The surface covered by the binder was a patchwork of helices, strands and loops, with aromatic and aliphatic side chains lying among charged ones. It belonged to an HNH endonuclease signature motif containing protein from Rhodococcus, possibly a single domain of it. All structures and effects on binding described here came from computer prediction, and none from an experiment.

Target sequence: MTRISTVEDRFFDKLSESSTGCWRWIARRDRDGYGQFRVNRRTVVAHRWAYEFLVGEIPEGLVLDHLCRERSCVNPFHLDPVTVAENVRRAQRPDLLTHCANRHPWTPESLYLPPRGGRVCRLCNRRRRGRQAAPS

Starting binder: QRSKIILRFLDKLTERVRKGEIDEFFLQSVRNAYEFARRKGLISDEEFQEIIKEYQERYDEEMRNR

Structure prediction before any mutation:
Amino acid sequence: MTRISTVEDRFFDKLSESSTGCWRWIARRDRDGYGQFRVNRRTVVAHRWAYEFLVGEIPEGLVLDHLCRERSCVNPFHLDPVTVAENVRRAQRPDLLTHCANRHPWTPESLYLPPRGGRVCRLCNRRRRGRQAAPS
Amino acid sequence: QRSKIILRFLDKLTERVRKGEIDEFFLQSVRNAYEFARRKGLISDEEFQEIIKEYQERYDEEMRNR
């Protein structure tokens, strides 16, 4: 039986899991610290490839915000598709790492992690699906 | 180890099902992750089919209750 190394095999070979659950990219990174992944003679952004592989399509015009603040992380649970404007706003609000926009702590009862990424606060009716306000 | 990483990811998905966090994109994530695990020999073809069936049944049940 002949087995060819798949793109997915090569992807997981380039990861190191941290104690915080980050999947740190250990291969080539760009000047901004984001992982670079070679696919079919093309170089792609590793965390975008990981998200599309394990979660699904990234809506056009959105970027992936690293909730863990580790640029080399490609763990989809740590990535949230957001507008550029929202990404900038979150960088100015570090309290959002531990609390929702209405200051509810992220707990097992307040936190919902949709497969498409992001965080939704179950205690916050108007803020439950904050990123859902983005146009589709 | 890459195998341990994917197994930890699968554990997180299972935890989300237990919390009732199931939607159509969740099923796609489950399929992609377990298909990779199957190809790596971490689960058998039979185990893969049983797991996918179980998640599909939980999704269908959750949709009936909404």
């Amino acid at each position: 039986m002949t087995r060819i190394s798949t793109v997915e095999d090569r992807f997981f070979d380039k990861l190191s899991e941290s104690s915080t659950g980050c999947w740190r990219w250990i291969a080539r990174r760009d000047r901004d610290g984001y992982g670079q992944f070679r696919v079919n003679r093309r170089t792609v952004v590793a965390h975008r490839w990981a998200y599309e592989f394990l979660v699904g399509e990234i809506p056009e015009g959105l970027v992936l915000d690293h909730l863990c603040r580790e640029r080399s992380c490609v763990n989809p649970f740590h990535l949230d598709p957001v507008t550029v404007a929202e990404n900038v706003r979150r960088a100015q609000r570090p309290d959002l790492l531990t609390h929702c926009a209405n200051r509810h702590p992220w707990t097992p009862e307040s936190l919902y992690l949709p497969p498409r990424g992001g965080r939704v606060c179950r205690l916050c009716n108007r803020r439950r699906r904050g990123r859902q306000a983005a146009p589709s | 180890q890459r195998s341990k990483i994917i197994l930890r990811f699968l554990d997180k998905l299972t935890e989300r099902v237990r919390k009732g966090e199931i939607d159509e994109f969740f099923l796609q994530s489950v399929r992609n992750a377990y298909e990779f695990a199957r190809r790596k020999g971490l689960i058998s073809d039979e185990e893969f089919q049983e797991i996918i069936k179980e998640y599909q049944e939980r999704y269908d049940e959750e949709m009936r209750n909404r």

The starting design, a 66-residue minibinder, could not be placed on the target with confidence. Each candidate was made from the best design so far, the current lead, and compared with it.

The F36Y variant was predicted to gain affinity for the target. With Phe36 in its second helix the binder had no dependable pose, whereas Tyr36 lay against the target's Glu8, Phe12 and Phe53 and formed a hydrogen bond with its Asp9. Tyrosine keeps the aromatic ring and adds a hydroxyl, which plausibly suited a spot where nonpolar and acidic groups meet. This candidate became the current lead.

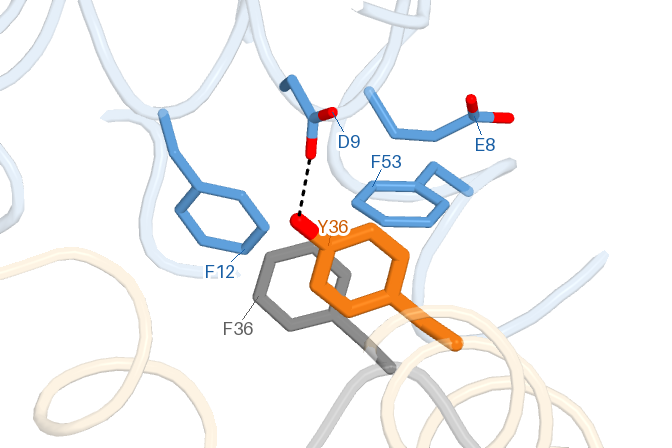
F36Y beside target Glu8, Asp9, Phe12 and Phe53, with the old side chain in gray, the new one in orange and the target's residues in blue. In every panel, a dashed line is a polar contact in that particular model; the text counts only contacts that most of the models share.

In the I6M variant, modelled recognition of the target was poorer than in the current lead. Both Ile6 and Met6, in the binder's first helix, rested on target Phe12, so the contacts did not explain the loss. The stiffer, branched isoleucine may have fitted better, and it was retained.

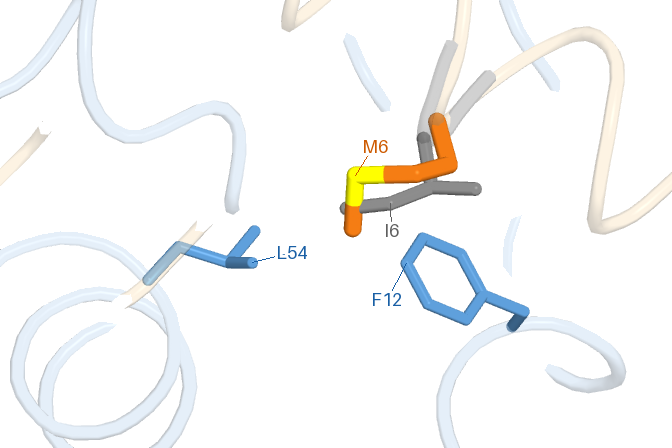
I6M with target Phe12 and Leu54.

The K12Q+F25V change was computed to be neutral for binding. In the first helix, binder Gln12 leaned on target Phe77 just as Lys12 had. In the second, Phe25 had reached the target's Tyr51, Val55 and Pro115, while the smaller Val25 only grazed Val55. The reduced packing carried no evident net cost, but neither replacement was adopted here.

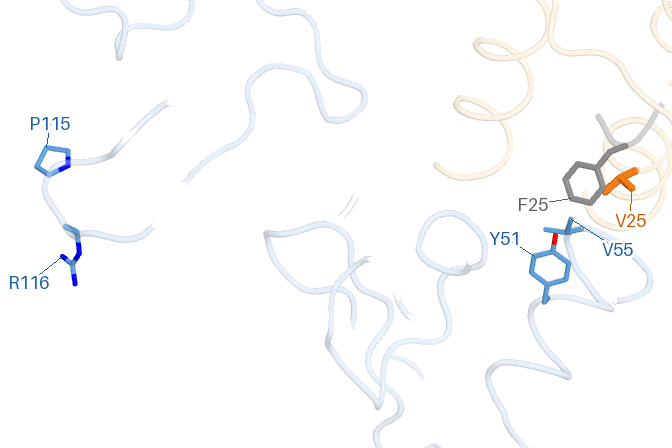
F25V with target Tyr51, Val55, Pro115 and Arg116.

The predicted outcome of I5W+F9L+Y36W was a large loss of binding, with no reliable placement left. Three packing residues had changed together. Binder Ile5 had sat against the target's Phe12, Leu15, Glu17 and Trp23, binder Phe9 against its Trp23, Leu54, Pro76 and Phe77, and Tyr36 beside its Phe53. Either tryptophan could have crowded its site, or leucine could have left a gap, and the effects could not be separated. The candidate was discarded.

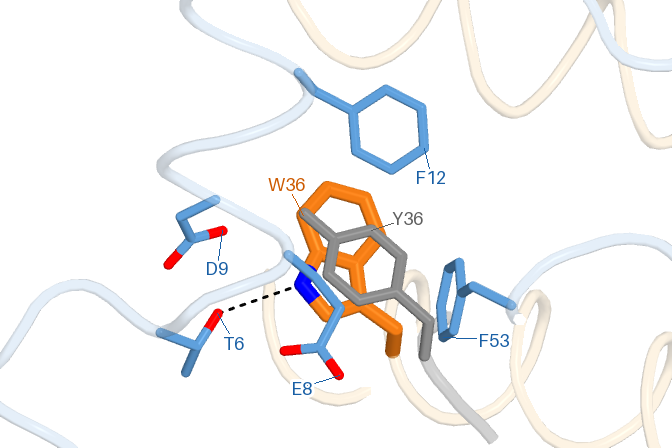
Y36W with target Thr6, Glu8, Asp9, Phe12 and Phe53.

The E21A+Y36F variant was expected to lose affinity, and it too lacked a trustworthy pose. Glu21, in the loop between the binder's first two helices, had merely brushed the target's Tyr112, Leu113, Pro115 and Arg122. Restoring Phe36 removed the hydroxyl that bonded to target Asp9. That was a plausible cause, given the uncertain pose of the starting design, although Ala21 may have contributed. The current lead stayed as it was.

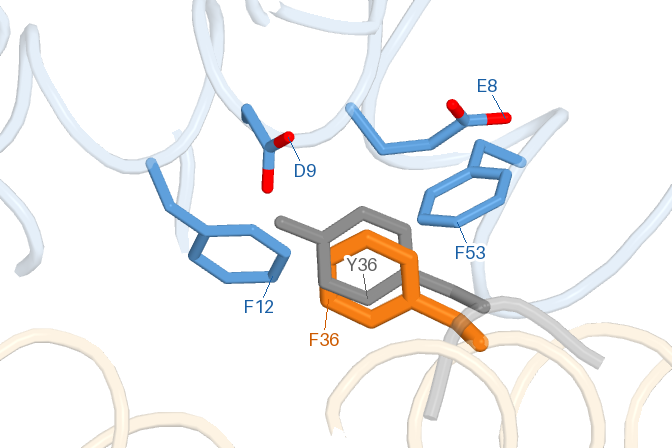
Y36F with target Glu8, Asp9, Phe12 and Phe53.

In the K4R+I5L+R16M variant, predicted recognition improved over the current lead. All three positions lay in the first helix. Lys4 had lacked a lasting partner, but Arg4 formed a salt bridge with target Glu17. Leu5 kept the same neighbors as Ile5, and Met16 took over from Arg16 against target Phe77. The new charge pair and an uncharged chain beside an aromatic ring were both reasonable sources of the gain, though neither was tested alone. All three replacements were carried forward.

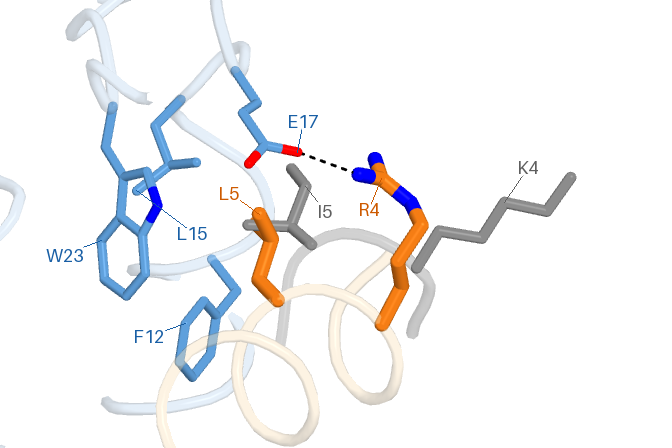
I5L and K4R with target Phe12, Leu15, Glu17 and Trp23.

The F25V change, on its own, was modelled as neutral for binding. Binder Phe25 had covered the target's Tyr51, Val55, Pro76 and Phe77, whereas Val25 made only light contact with Tyr51, Val55 and Arg116. A backbone-to-backbone hydrogen bond appeared between binder Ser29 and target Val55, perhaps making up for the missing ring. Phe25 stayed, though its many contacts did not seem to make it essential.

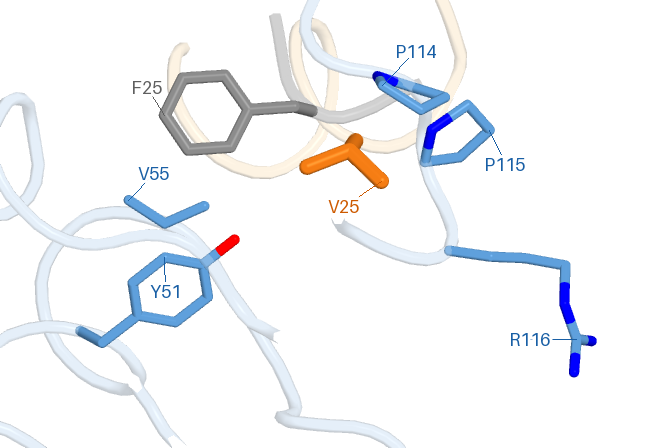
F25V with target Tyr51, Val55, Pro114, Pro115 and Arg116, the old binder superimposed on the new pose.

The computed outcome of S29M+Y36V was a severe loss of binding, and the binder's position became uncertain. Ser29, in the second helix, had just reached the target's Leu54 and Val55, and there may have been too little room for methionine. Valine at binder position 36 offered neither the ring that had met target Phe12 and Phe53 nor the hydroxyl that had met Asp9. Either replacement could have been responsible, and both were dropped.

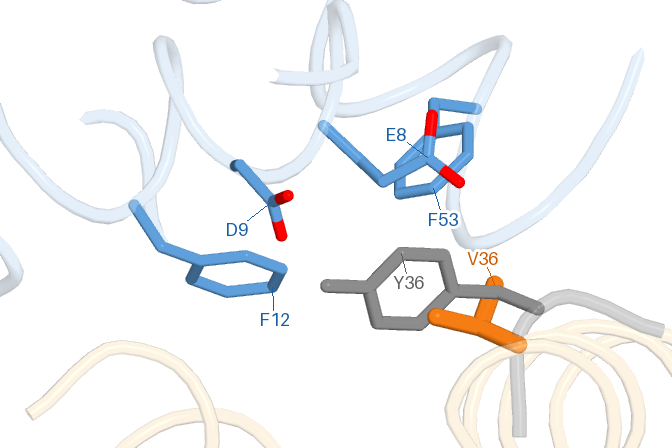
Y36V with target Glu8, Asp9, Phe12 and Phe53.

The F9M variant was predicted to lose much of its affinity. Binder Phe9 had nestled among the target's Trp23, Leu54, Pro76 and Phe77, and with Met9 no convincing pose remained. Methionine is also hydrophobic, so the site appeared to need more than a nonpolar chain, probably the broad, rigid face of a ring. The earlier loss in the candidate carrying Leu9 was consistent with this reading. Phe9 was kept.

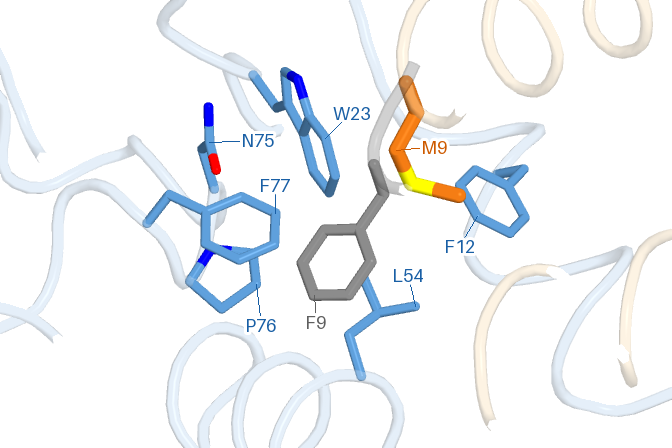
F9M with target Phe12, Trp23, Leu54, Asn75, Pro76 and Phe77.

In the F26I variant, computed recognition was better than in the current lead. Neither Phe26 nor Ile26, in the binder's second helix, touched the target consistently, so direct contacts offered no explanation. The smaller side chain may have changed how the binder's own helices settled. This candidate became the current lead.

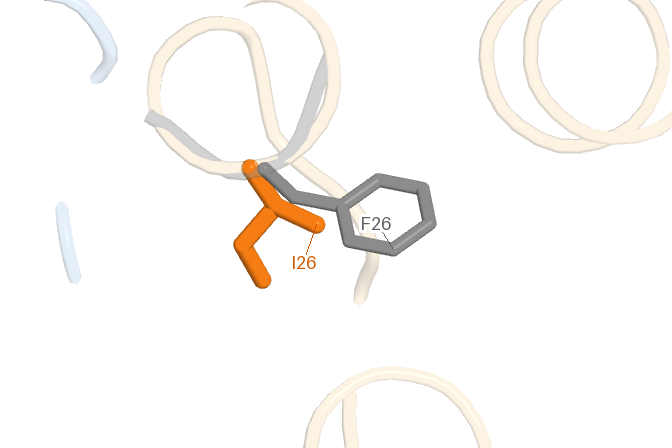
F26I, with the old binder superimposed on the new pose and no target residue near enough to be drawn.

The K12Q+E21L change was predicted to help binding. Binder Gln12 preserved the contact of Lys12 with target Phe77 and added a hydrogen bond from its amide to target Asn102. In the binder's loop, Glu21 had no regular partner by this stage, while the nonpolar Leu21 settled on target Pro105. Binder Met16 also reached target His104, and binder Ile26 met Phe77. The gain may have come from this wider hold on the target's loops, but it could not be assigned to one replacement, especially as K12Q had earlier been part of a neutral pair. Both were carried forward.

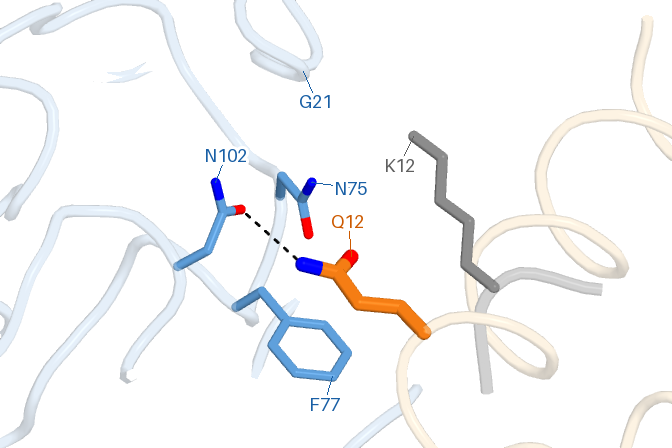
K12Q with target Gly21, Asn75, Phe77 and Asn102.

The modelled outcome of R8K+F25V was no real change in binding. Lys8, in the binder's first helix, maintained the salt bridge that Arg8 had made with target Glu17, without the close approach to the like-charged target Arg128. Val25 gave up the phenylalanine's contacts around target Tyr51 and Phe77 and met Leu113 instead. The pose shifted, so that the binder's Lys19, Leu21 and Asp23 found target Pro108, Leu111 and Tyr112, respectively, while its hold on Arg103, His104 and Pro105 was lost. These exchanges apparently balanced out, and the current lead was retained.

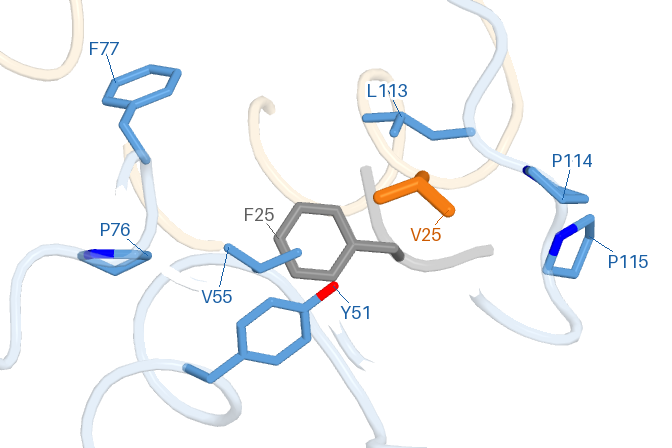
F25V with target Tyr51, Val55, Pro76, Phe77, Leu113, Pro114 and Pro115.

The R2A variant was expected to keep the affinity of the current lead. Arg2, at the start of the binder's first helix, had formed salt bridges with the target's Asp9 and Asp13 and rested on its Phe12. Ala2 kept only the contact with Phe12, while binder Tyr36 regained a hydrogen bond to Asp9 that was absent in the current lead. That bond may have compensated, or the salt bridges may have been worth little, as is common near solvent. Arg2 remained.

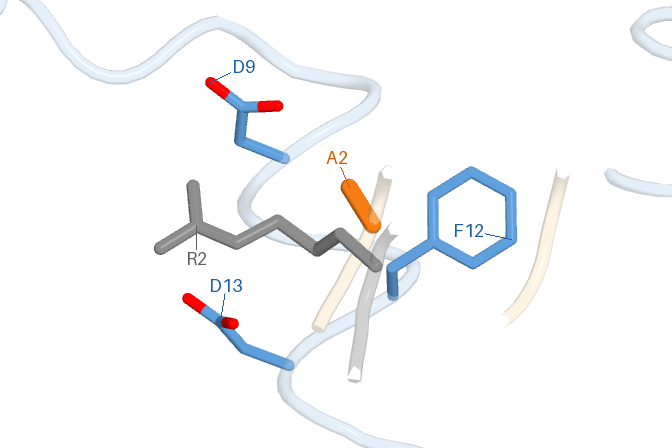
R2A with target Asp9, Phe12 and Asp13.

In the S3K+R8K+E35K variant, predicted recognition was about equal to that of the current lead. Binder positions 3 and 35, in the first and second helices, had no persistent contact with the target before or after. Lys8 again paired with target Glu17 as Arg8 had. Neither the added positive charge nor the relief from target Arg128 brought a visible net benefit, and the candidate was set aside.

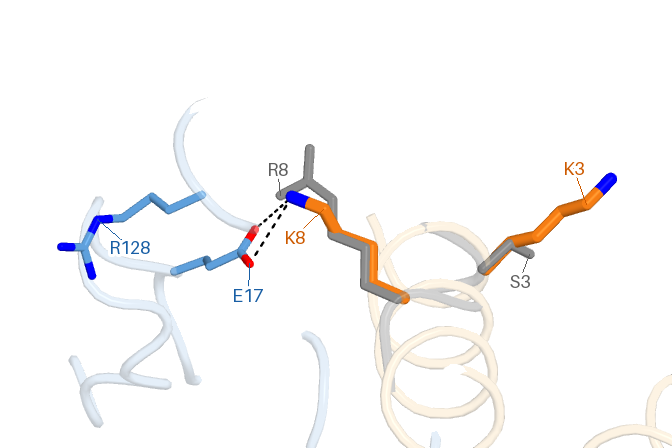
R8K and S3K with target Glu17 and Arg128.

The R18Q change was computed to be neutral for binding. Neither side chain, late in the binder's first helix, engaged the target steadily, so removing the charge probably disturbed little. Arg18 was left in place.

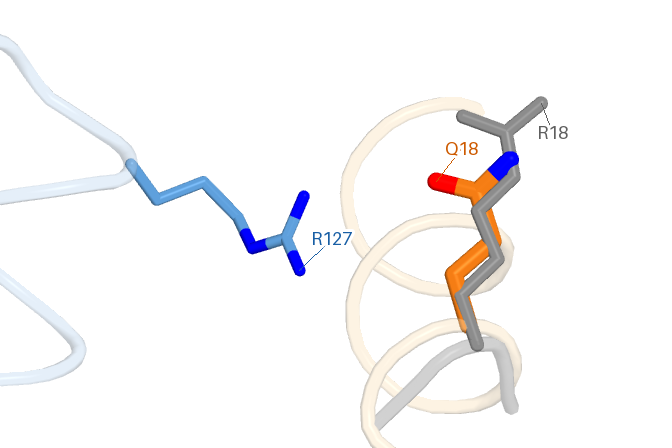
R18Q with target Arg127.

The predicted outcome of K40I was essentially unchanged binding. Lys40, in the binder's second helix, had formed a salt bridge with target Asp9, and Ile40 found no partner. Binder Arg2 also lost its packing on Asp9 and its bridge to target Asp13. As with R2A, individual charge pairs at this acidic patch seemed dispensable. Lys40 was kept.

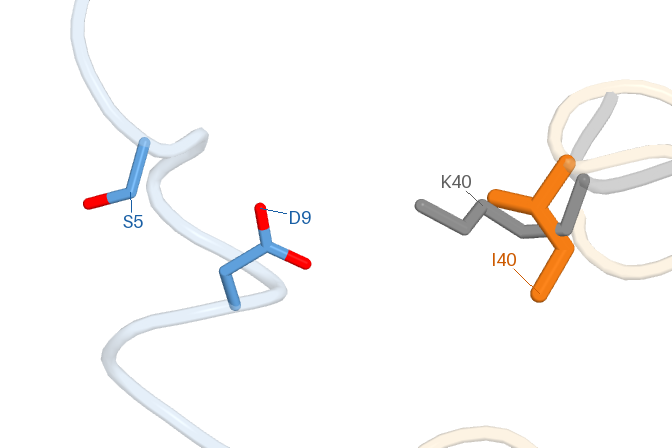
K40I with target Ser5 and Asp9.

The L21H variant was modelled as retaining the affinity of the current lead. The more polar His21 in the binder's loop did not keep the leucine's contact with target Pro105, which suggested that this contact contributed little by itself. Leu21 stayed.

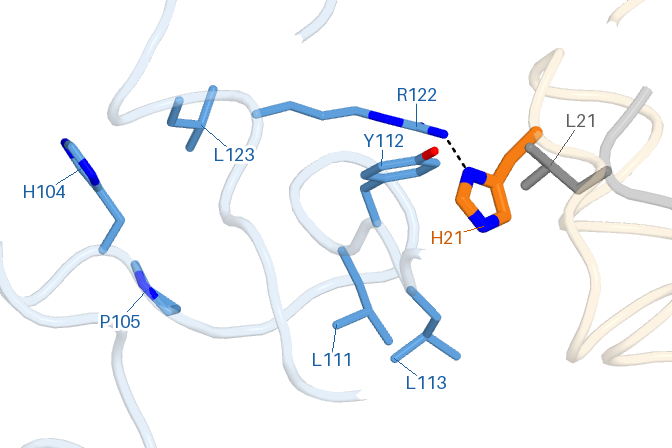
L21H with target His104, Pro105, Leu111, Tyr112, Leu113, Arg122 and Leu123.

In the D11E variant, expected recognition matched that of the current lead. The replacement lengthened an acidic side chain in the binder's first helix, but neither form made a stable contact with the target. It was not adopted.

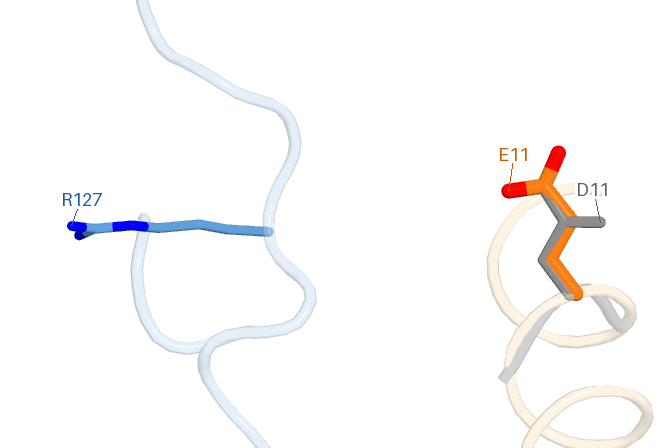
D11E with target Arg127.

The best design overall was therefore the one carrying K4R+I5L+K12Q+R16M+E21L+F26I+F36Y. It was predicted to bind far better than the starting design, with a confidently modelled interface.

Final binder: QRSRLILRFLDQLTEMVRKGLIDEFILQSVRNAYEYARRKGLISDEEFQEIIKEYQERYDEEMRNR

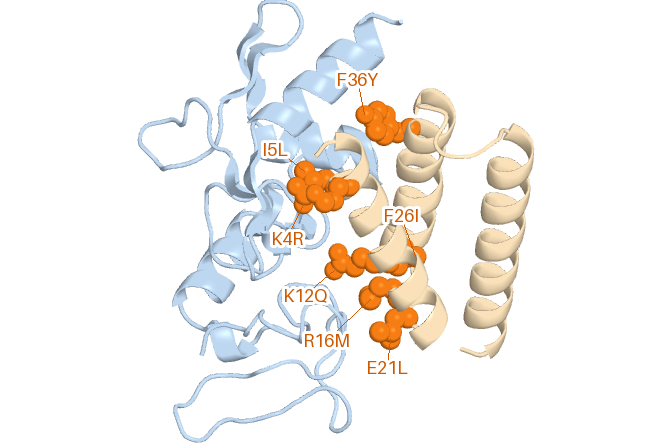
The final complex, with the target in pale blue, the binder in pale orange and the side chains that differ from the start as orange spheres.

For this target, the predictions favored two aromatic anchors on the binder: Phe9 among the target's Trp23, Leu54, Pro76 and Phe77, and Tyr36 against its Glu8, Phe12 and Phe53. The tyrosine hydroxyl could reach target Asp9, although that bond was not present in every model. Between these anchors, the binder's branched aliphatic Leu5 and Ile6 covered target Phe12. The preferred design also placed uncharged Gln12, Met16 and Ile26 around target Phe77, and positive side chains at binder positions 4 and 8 facing target Glu17. Of those, only Ile26 was shown to give a predicted gain alone, possibly indirectly.

The predictions argued against methionine at binder positions 6 and 9, and every candidate that gave up Phe9 or Tyr36 fared worse. They were tolerant at binder positions 2, 11, 18, 21, 25 and 40, even where a replacement removed a salt bridge or broad packing. Above all, they favored preserving the fit of the two rings and the aliphatic side chains between them, and gave little reward for adjusting charges around the rim.